Designing a minibinder against 7,8-dihydroneopterin aldolase

A tryptophan on one of the target's strands is the most distinctive residue of this site, which also takes in a short helical stretch and a loop rich in proline and valine. The target is a 7,8-dihydroneopterin aldolase from unclassified Armatimonadota, possibly one domain of it, and the binder had 89 residues. All structures and binding effects here were computed, and however plausible, none was measured.

Target: MATYNVTVTGLEFYGHHGVSAAEREVGHWFAVDLDLLVVGNGPLTDELTDTVDYGAAARVAHEIGTSTSYRLVERLAQHMGEAVLAQFDLVQAVEITLDKLAPPVSVPVRSTGVRLVVTRTVE

Starting binder: MDVEELVRREGLRRITPEQRRQIARQFRRWRDPELLRKVRRYARKYAERVSGELYRYGDEKYVVIDFYKGDDAILIIVPLERFEELLEE

Backbone model:
């Protein structure tokens, strides 16, 4: 059994998240990076069933980003992390980096966003 | 001068949120960091919170600007050549 990271980088989606009602109505482009901490045999067996399908993980995040509308990007990232953990048993933790591209803020920035880690609760 | 006066005076094309979403899905985004800085600087003359993006459809290039004021937004699409003229005034 090996410990390794499965990554998704630069997943983009058009989403309706923001504090103001206008931002949620208009929408913005977002970019997501996922870093999945995996414990599994994929590196040893070369079997897809022994690892995490990064395309499937990307699809989970994309579906959530396009089908929900939150005020806070932190809440969106938390939901993505929870969904990844719920769907992929081999994932022990997921780090989500979520950026709003061309954000409507009062100072010049390229993007604003969050980085958070969702860890499997042991009980 | 506010965004509504700018739009009227310069004959700029307003778009709806639905049209804005359609553009985001059907046009191709392209990136030019220097041009985007100019877009933001220009738009900031008229609103405190602004967002600018560059799109292309076929061989046509466009600048899309979102101006936010309170709970409302004014959205425009401007052909790139027209926008460059606006920068020079």
């Amino acid at each position: 059994m090996a410990t390794y990271n499965v990554t998704v980088t630069g997943l983009e989606f058009y989403g309706h998240h923001g504090v103001s009602a206008a931002e949620r109505e208009v929408g913005h482009w977002f970019a997501v990076d996922l870093d999945l901490l995996v414990v599994g045999n994929g590196p040893l067996t070369d079997e897809l069933t022994d690892t995490v399908d990064y395309g499937a993980a990307a699809r989970v995040a994309h579906e959530i980003g396009t089908s929900t509308s939150y005020r806070l990007v932190e809440r969106l990232a938390q939901h993505m992390g929870e969904a990844v953990l719920a769907q992929f048993d081999l994932v022990q933790a997921v780090e989500i980096t979520l950026d709003k591209l061309a954000p409507p803020v009062s100072v010049p920035v390229r993007s604003t966003g969050v980085r958070l880690v969702v860890t499997r609760t042991v009980e | 001068m506010d965004v509504e006066e700018l739009v009227r005076r310069e004959g700029l094309r307003r778009i709806t949120p639905e049209q804005r979403r359609q553009i985001a899905r059907q046009f191709r985004r392209w990136r030019d960091p220097e041009l985007l800085r100019k877009v933001r600087r220009y738009a900031r003359k008229y609103a405190e919170r602004v967002s600018g993006e560059l799109y292309r459809y076929g061989d046509e290039k466009y600048v899309v600007i979102d101006f936010y004021k309170g709970d409302d937004a004014i959205l425009i699409i401007v052909p790139l050549e027209r926008f460059e003229e606006l920068l020079e005034e």

Design 1. The R21K/R40A variant showed essentially unchanged predicted binding. In the binder's second helix, R21 had packed on target H16 and hydrogen-bonded to the backbone of E25; lysine lay against target Y14 instead. In the third helix, R40 had bonded to the backbone of target V105 and V107 and packed on V107 and P108. Alanine kept none of this, although binder R44 gained contact with P108. The contacts do not explain why these losses cost so little. The starting design was retained.

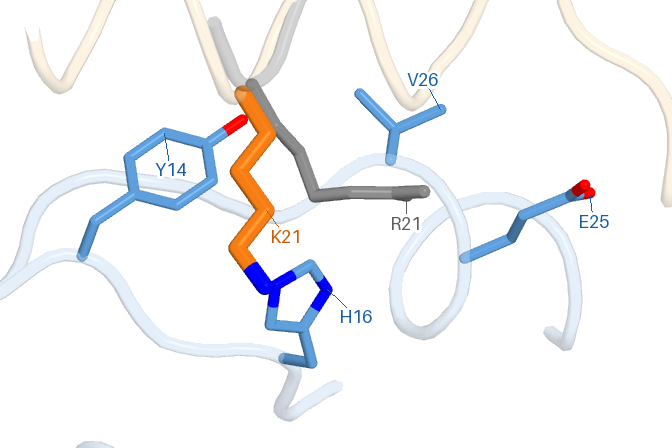
R21K near target Y14, H16 and E25, with the old side chain gray, the new one orange and target residues blue. Only one of the repeated predictions is pictured each time, with dashes for its possible hydrogen bonds; some don't hold up in repeat predictions, and the text doesn't count them.

Design 2. Predicted engagement of the target by the R40H variant intensified. Histidine kept both backbone hydrogen bonds and the packing on target V107 and P108, and added S106. Binder V50 formed a backbone-to-backbone hydrogen bond with target V105, S51 met target P104 and R31 met target R110, while E48 eased off target S106. The compact ring may have let the target loop settle closer to the binder's first strand. R40H was carried forward.

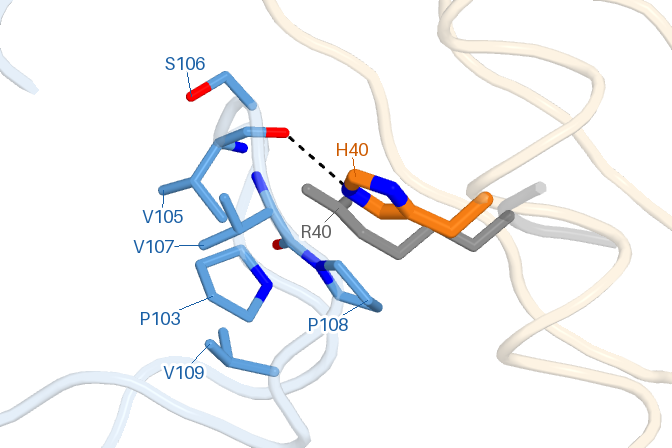
R40H beside target V105, S106, V107 and P108.

Design 3. Relative to the best design so far, R29L greatly weakened the predicted association. This binder loop arginine had formed a salt bridge with target E12 while lying against target W29. Leucine preserved the packing but had no charge to offer, and binder S51 also lost its hydrogen bond to the backbone of target A102. Hydrophobic contact alone seemed insufficient here.

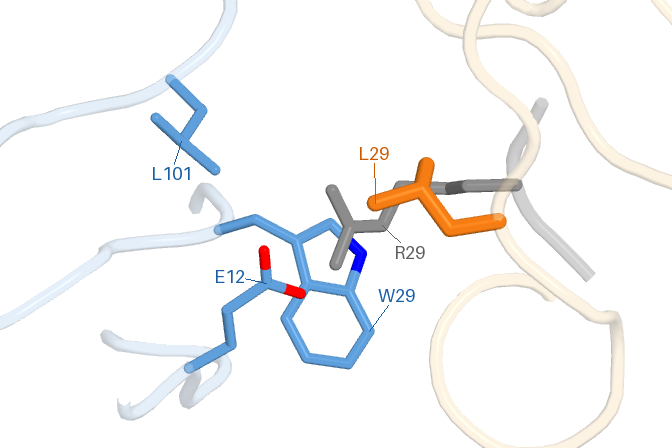
R29L with target E12, W29 and L101.

Design 4. The R49Y variant showed about the same predicted binding and was not kept. On the binder's first strand, tyrosine gave up arginine's salt bridge with target E23 but still packed on target P104 and V105. That packing may have mattered more than the charge pair.

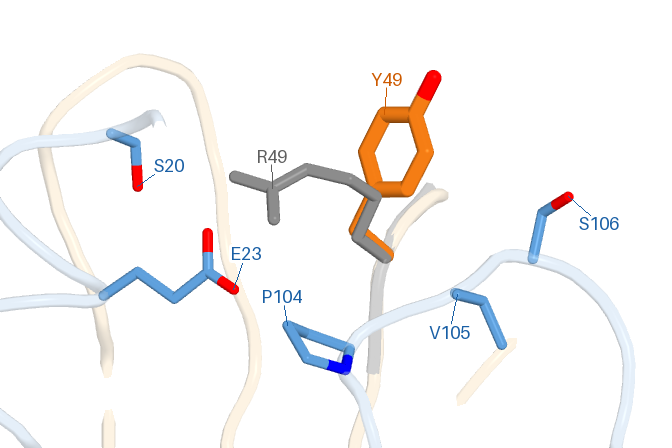
R49Y with target E23, P104 and V105.

Design 5. Modelled engagement by the H40Y/E53Y variant waned sharply. The larger ring at binder position 40 still bonded to target V107, but lost the bond to V105 and the packing on S106. On the first strand, E53 had only rested on target A102; tyrosine added packing on target W29 and hydrogen bonds to the backbone of W29 and L101. The extra bulk may have unsettled the fit despite these gains, but neither change could be blamed separately.

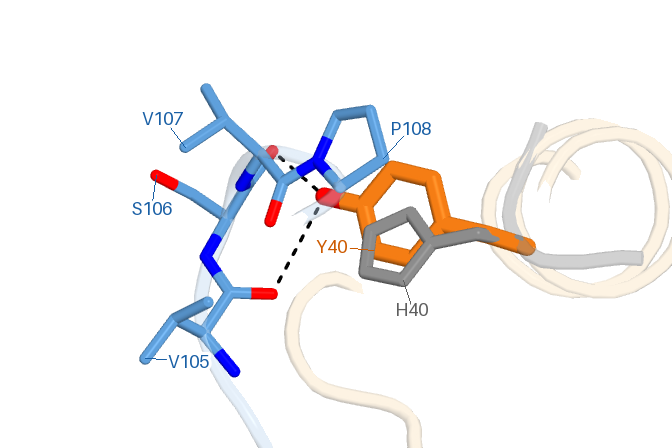
H40Y beside target V105, S106, V107 and P108.

Design 6. Relative to the best design so far, Y68V weakened the predicted association by a wide margin. From the binder's second strand, Y68 had packed on target A22, E23 and P104 and hydrogen-bonded to target H28. Valine, short and without a hydroxyl, reached only P104. Tyrosine probably served to span the target's helix and loop, a role that new contacts from binder P17 and D71 did not replace.

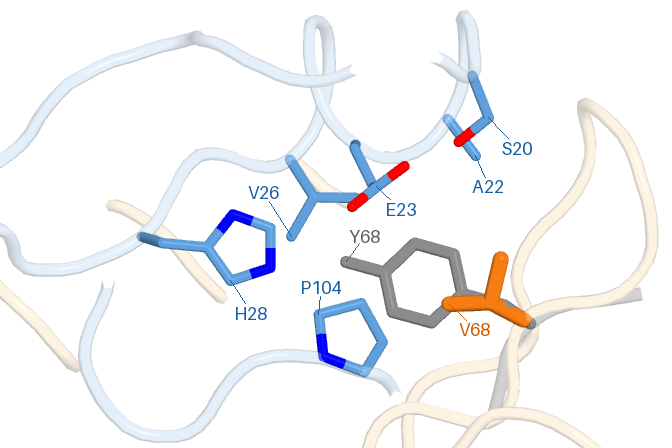
Y68V among target A22, E23, H28 and P104.

Design 7. The P17Y/V50N variant showed reduced predicted binding. In the binder's second helix, tyrosine extended proline's contact with target E25 to V26. On the first strand, however, the backbone bond from position 50 to target V105 disappeared, and asparagine only grazed the loop. Binder A24 also left target W29, and R21 left target Y14, while D71 gained a backbone bond with target A22. The binder may have shifted, through either change or both.

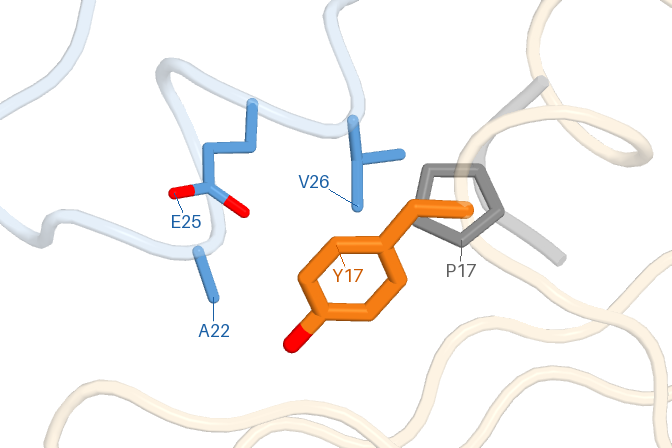
P17Y near target A22, E25 and V26.

Design 8. Predicted engagement by the E48P variant persisted largely unchanged. Glutamate and proline alike only brushed target V105 and S106, suggesting that this binder loop side chain contributed little. E48 stayed.

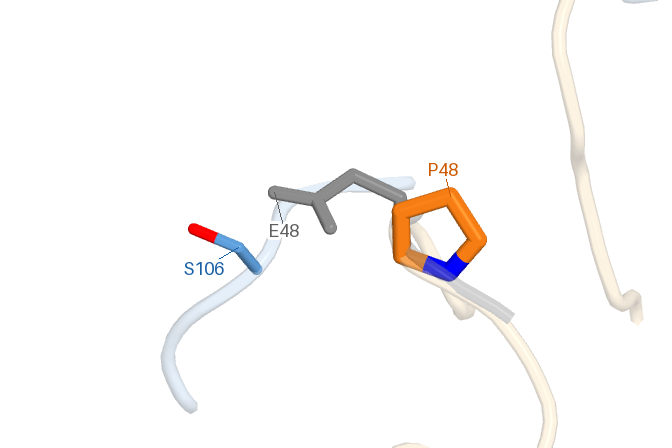
E48P next to target S106.

Design 9. Relative to the best design so far, R21H/R31E strengthened the predicted association. Histidine at binder position 21 kept the packing on target Y14 but gave up target H16 and the backbone bond to E25. Binder loop residue R31 had sat against target R110, positive charge beside positive charge, whereas glutamate made no lasting contact. Relief of that repulsion was a plausible cause, as was a ring suited to Y14, but the two were not separated. Both changes were carried forward.

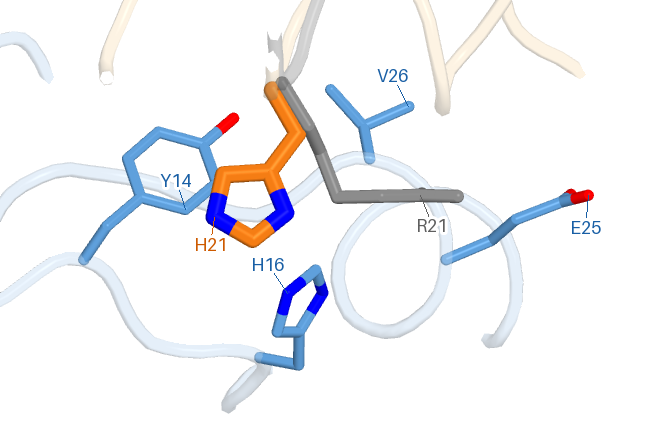
R21H with target Y14, H16 and E25.

Design 10. The Y55I/D72E variant showed reduced binding in the prediction. Y55, on the binder's first strand, had hydrogen-bonded to target W29; isoleucine has no polar group and lost touch with the target. Position 72, on the third strand, skimmed target A22 with either acid. The lost hydrogen bond was the likelier cause, though it was not tested alone.

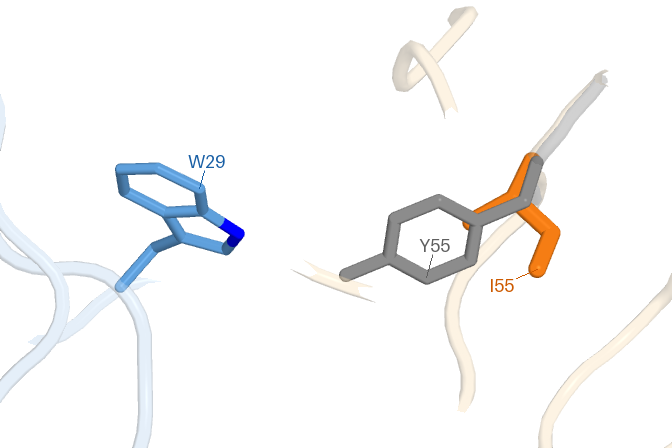
Y55I beside target W29.

Design 11. Computed engagement by the P33E variant stayed about level. Proline in the binder's third helix had made no stable contact, and glutamate formed a salt bridge with target R110. Exposed charge pairs often gain little over contact with water, which may have applied here. The change was not kept.

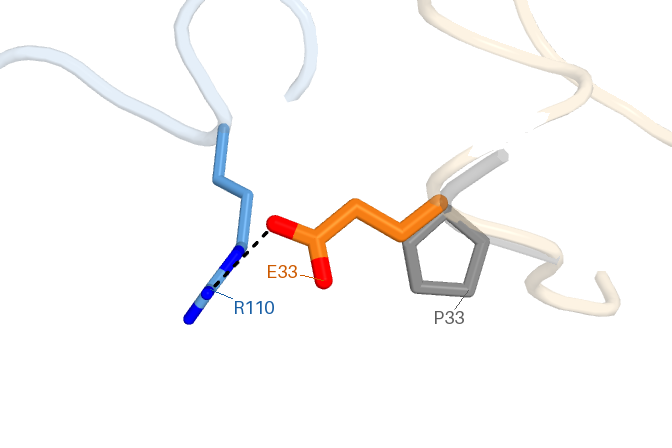
P33E near target R110.

Design 12. Relative to the best design so far, R29Y severely weakened the predicted association. Tyrosine still packed on target W29, but the salt bridge with target E12 vanished and binder E53 came off target A102. Binder R20 gained contacts with target Y14 and V26, to no net benefit. Like leucine, an aromatic ring apparently could not stand in for the charge.

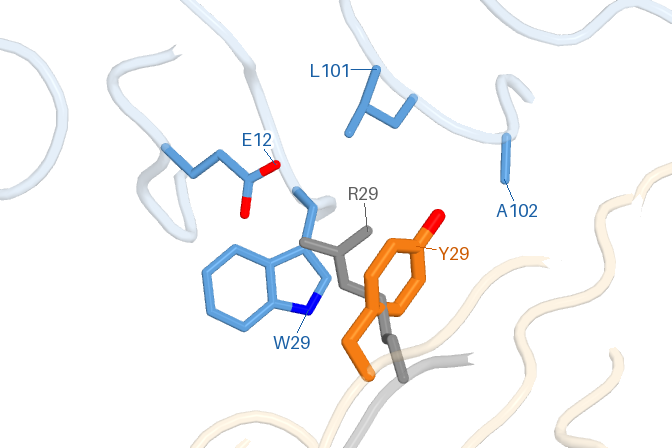
R29Y with target E12, W29 and A102.

Design 13. The P17E variant showed reduced predicted binding. Glutamate touched target V26 as well as E25, but put a negative charge beside that acidic residue. Repulsion was one likely cost. Since the design containing P17Y also fell back, proline's rigidity near the start of the helix may have mattered too.

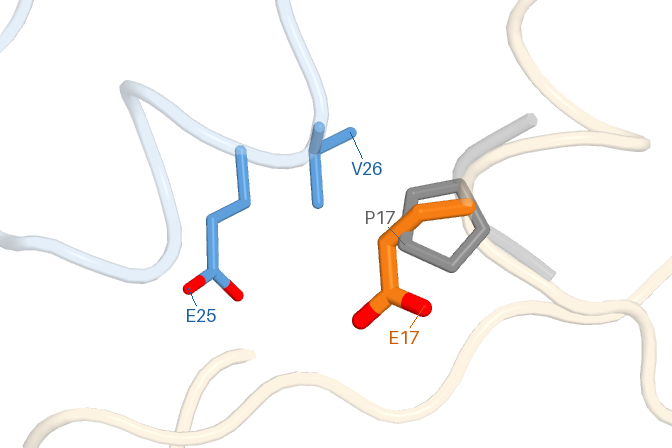
P17E next to target E25 and V26.

Design 14. Predicted engagement by the R29L variant waned when the change was made on the binder carrying H21 and E31. Leucine again kept target W29 and lost the salt bridge with target E12. The drop was clear but smaller than in design 3, and this time no other contacts were lost.

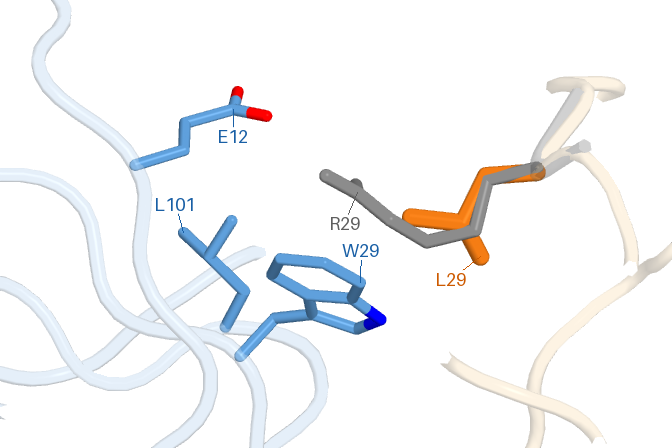
R29L beside target E12 and W29.

Design 15. Relative to the best design so far, D66E strengthened the predicted association. Aspartate on the binder's second strand had scarcely reached target V26. Glutamate, longer by one methylene, hydrogen-bonded to target H28, which was also the partner of binder Y68. With the charge unchanged, the gain probably came from reach. D66E was carried forward.

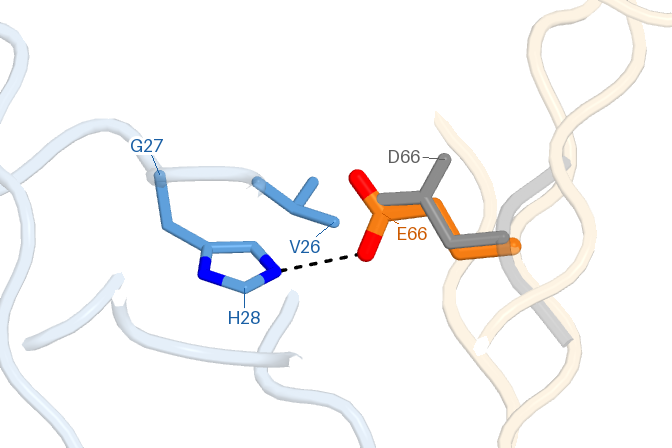
D66E with target V26, G27 and H28.

Design 16. The R20Y variant showed reduced predicted binding. Arginine in the binder's second helix had lightly touched target Y14 and V26. Tyrosine packed on V26, but binder Y68 lost its hydrogen bond to target H28. The rigid ring may have gained its contact at the expense of a more useful one.

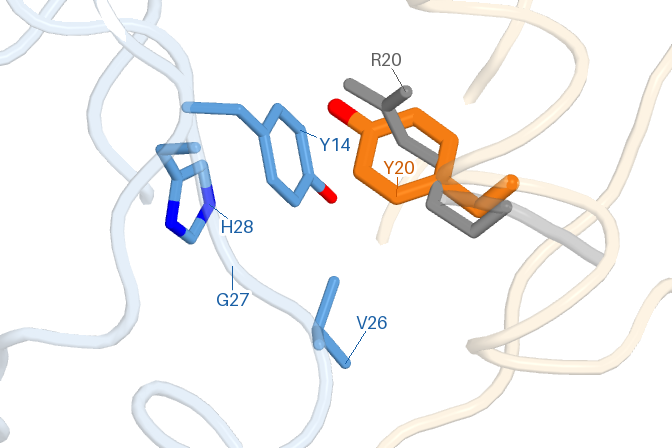
R20Y near target Y14, V26 and H28.

Design 17. Modelled engagement by the R29L variant waned on the binder that now included E66. Packing on target W29 survived and the salt bridge with target E12 did not. The added bond to target H28 had evidently not made the arginine dispensable.

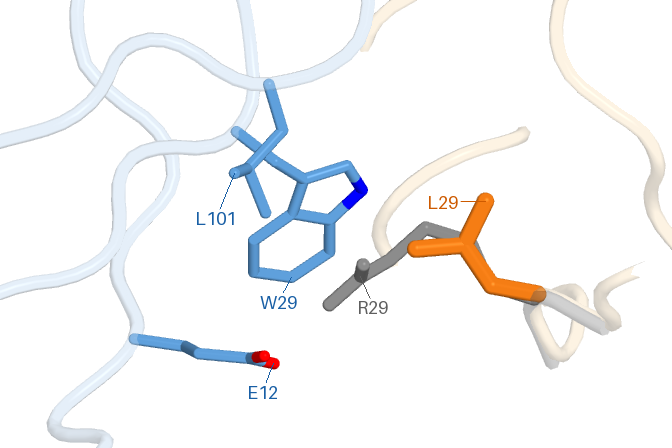
R29L against target E12, W29 and L101.

Design 15 was the best overall, carrying R21H, R31E, R40H and D66E. Its predicted binding was far better than that of the starting design, and its interface was modelled with confidence.

Final binder: MDVEELVRREGLRRITPEQRHQIARQFRRWEDPELLRKVHRYARKYAERVSGELYRYGDEKYVVIEFYKGDDAILIIVPLERFEELLEE

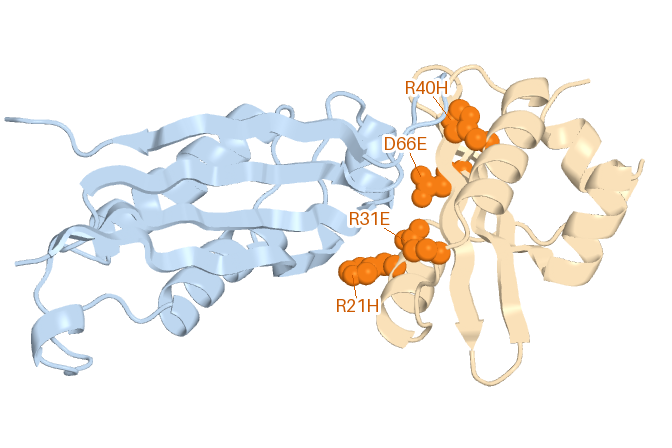
The whole final complex, with the target pale blue, the binder pale orange and side chains that differ from the start as orange spheres.

The predictions favored, most consistently, arginine at binder position 29, pairing with target E12 while packing on target W29. They also favored tyrosine at 68, spanning target A22, E23 and P104, and glutamate at 66, long enough to join it in bonding to target H28. Along the target loop from V105 to P108, they preferred histidine at 40, accompanied by a backbone bond from V50. With less certainty, because the changes came in pairs, they supported a hydrogen-bonding tyrosine at 55, histidine at 21 and the removal of positive charge at 31.

Binder positions 33, 48 and 49 tolerated the replacements tried. The predictions argued against uncharged residues at 29, a small side chain at 68, an acid at 17 beside target E25, and tyrosine at 20 or at 40 and 53 together. Added contacts did not help when established hydrogen bonds were lost along the way.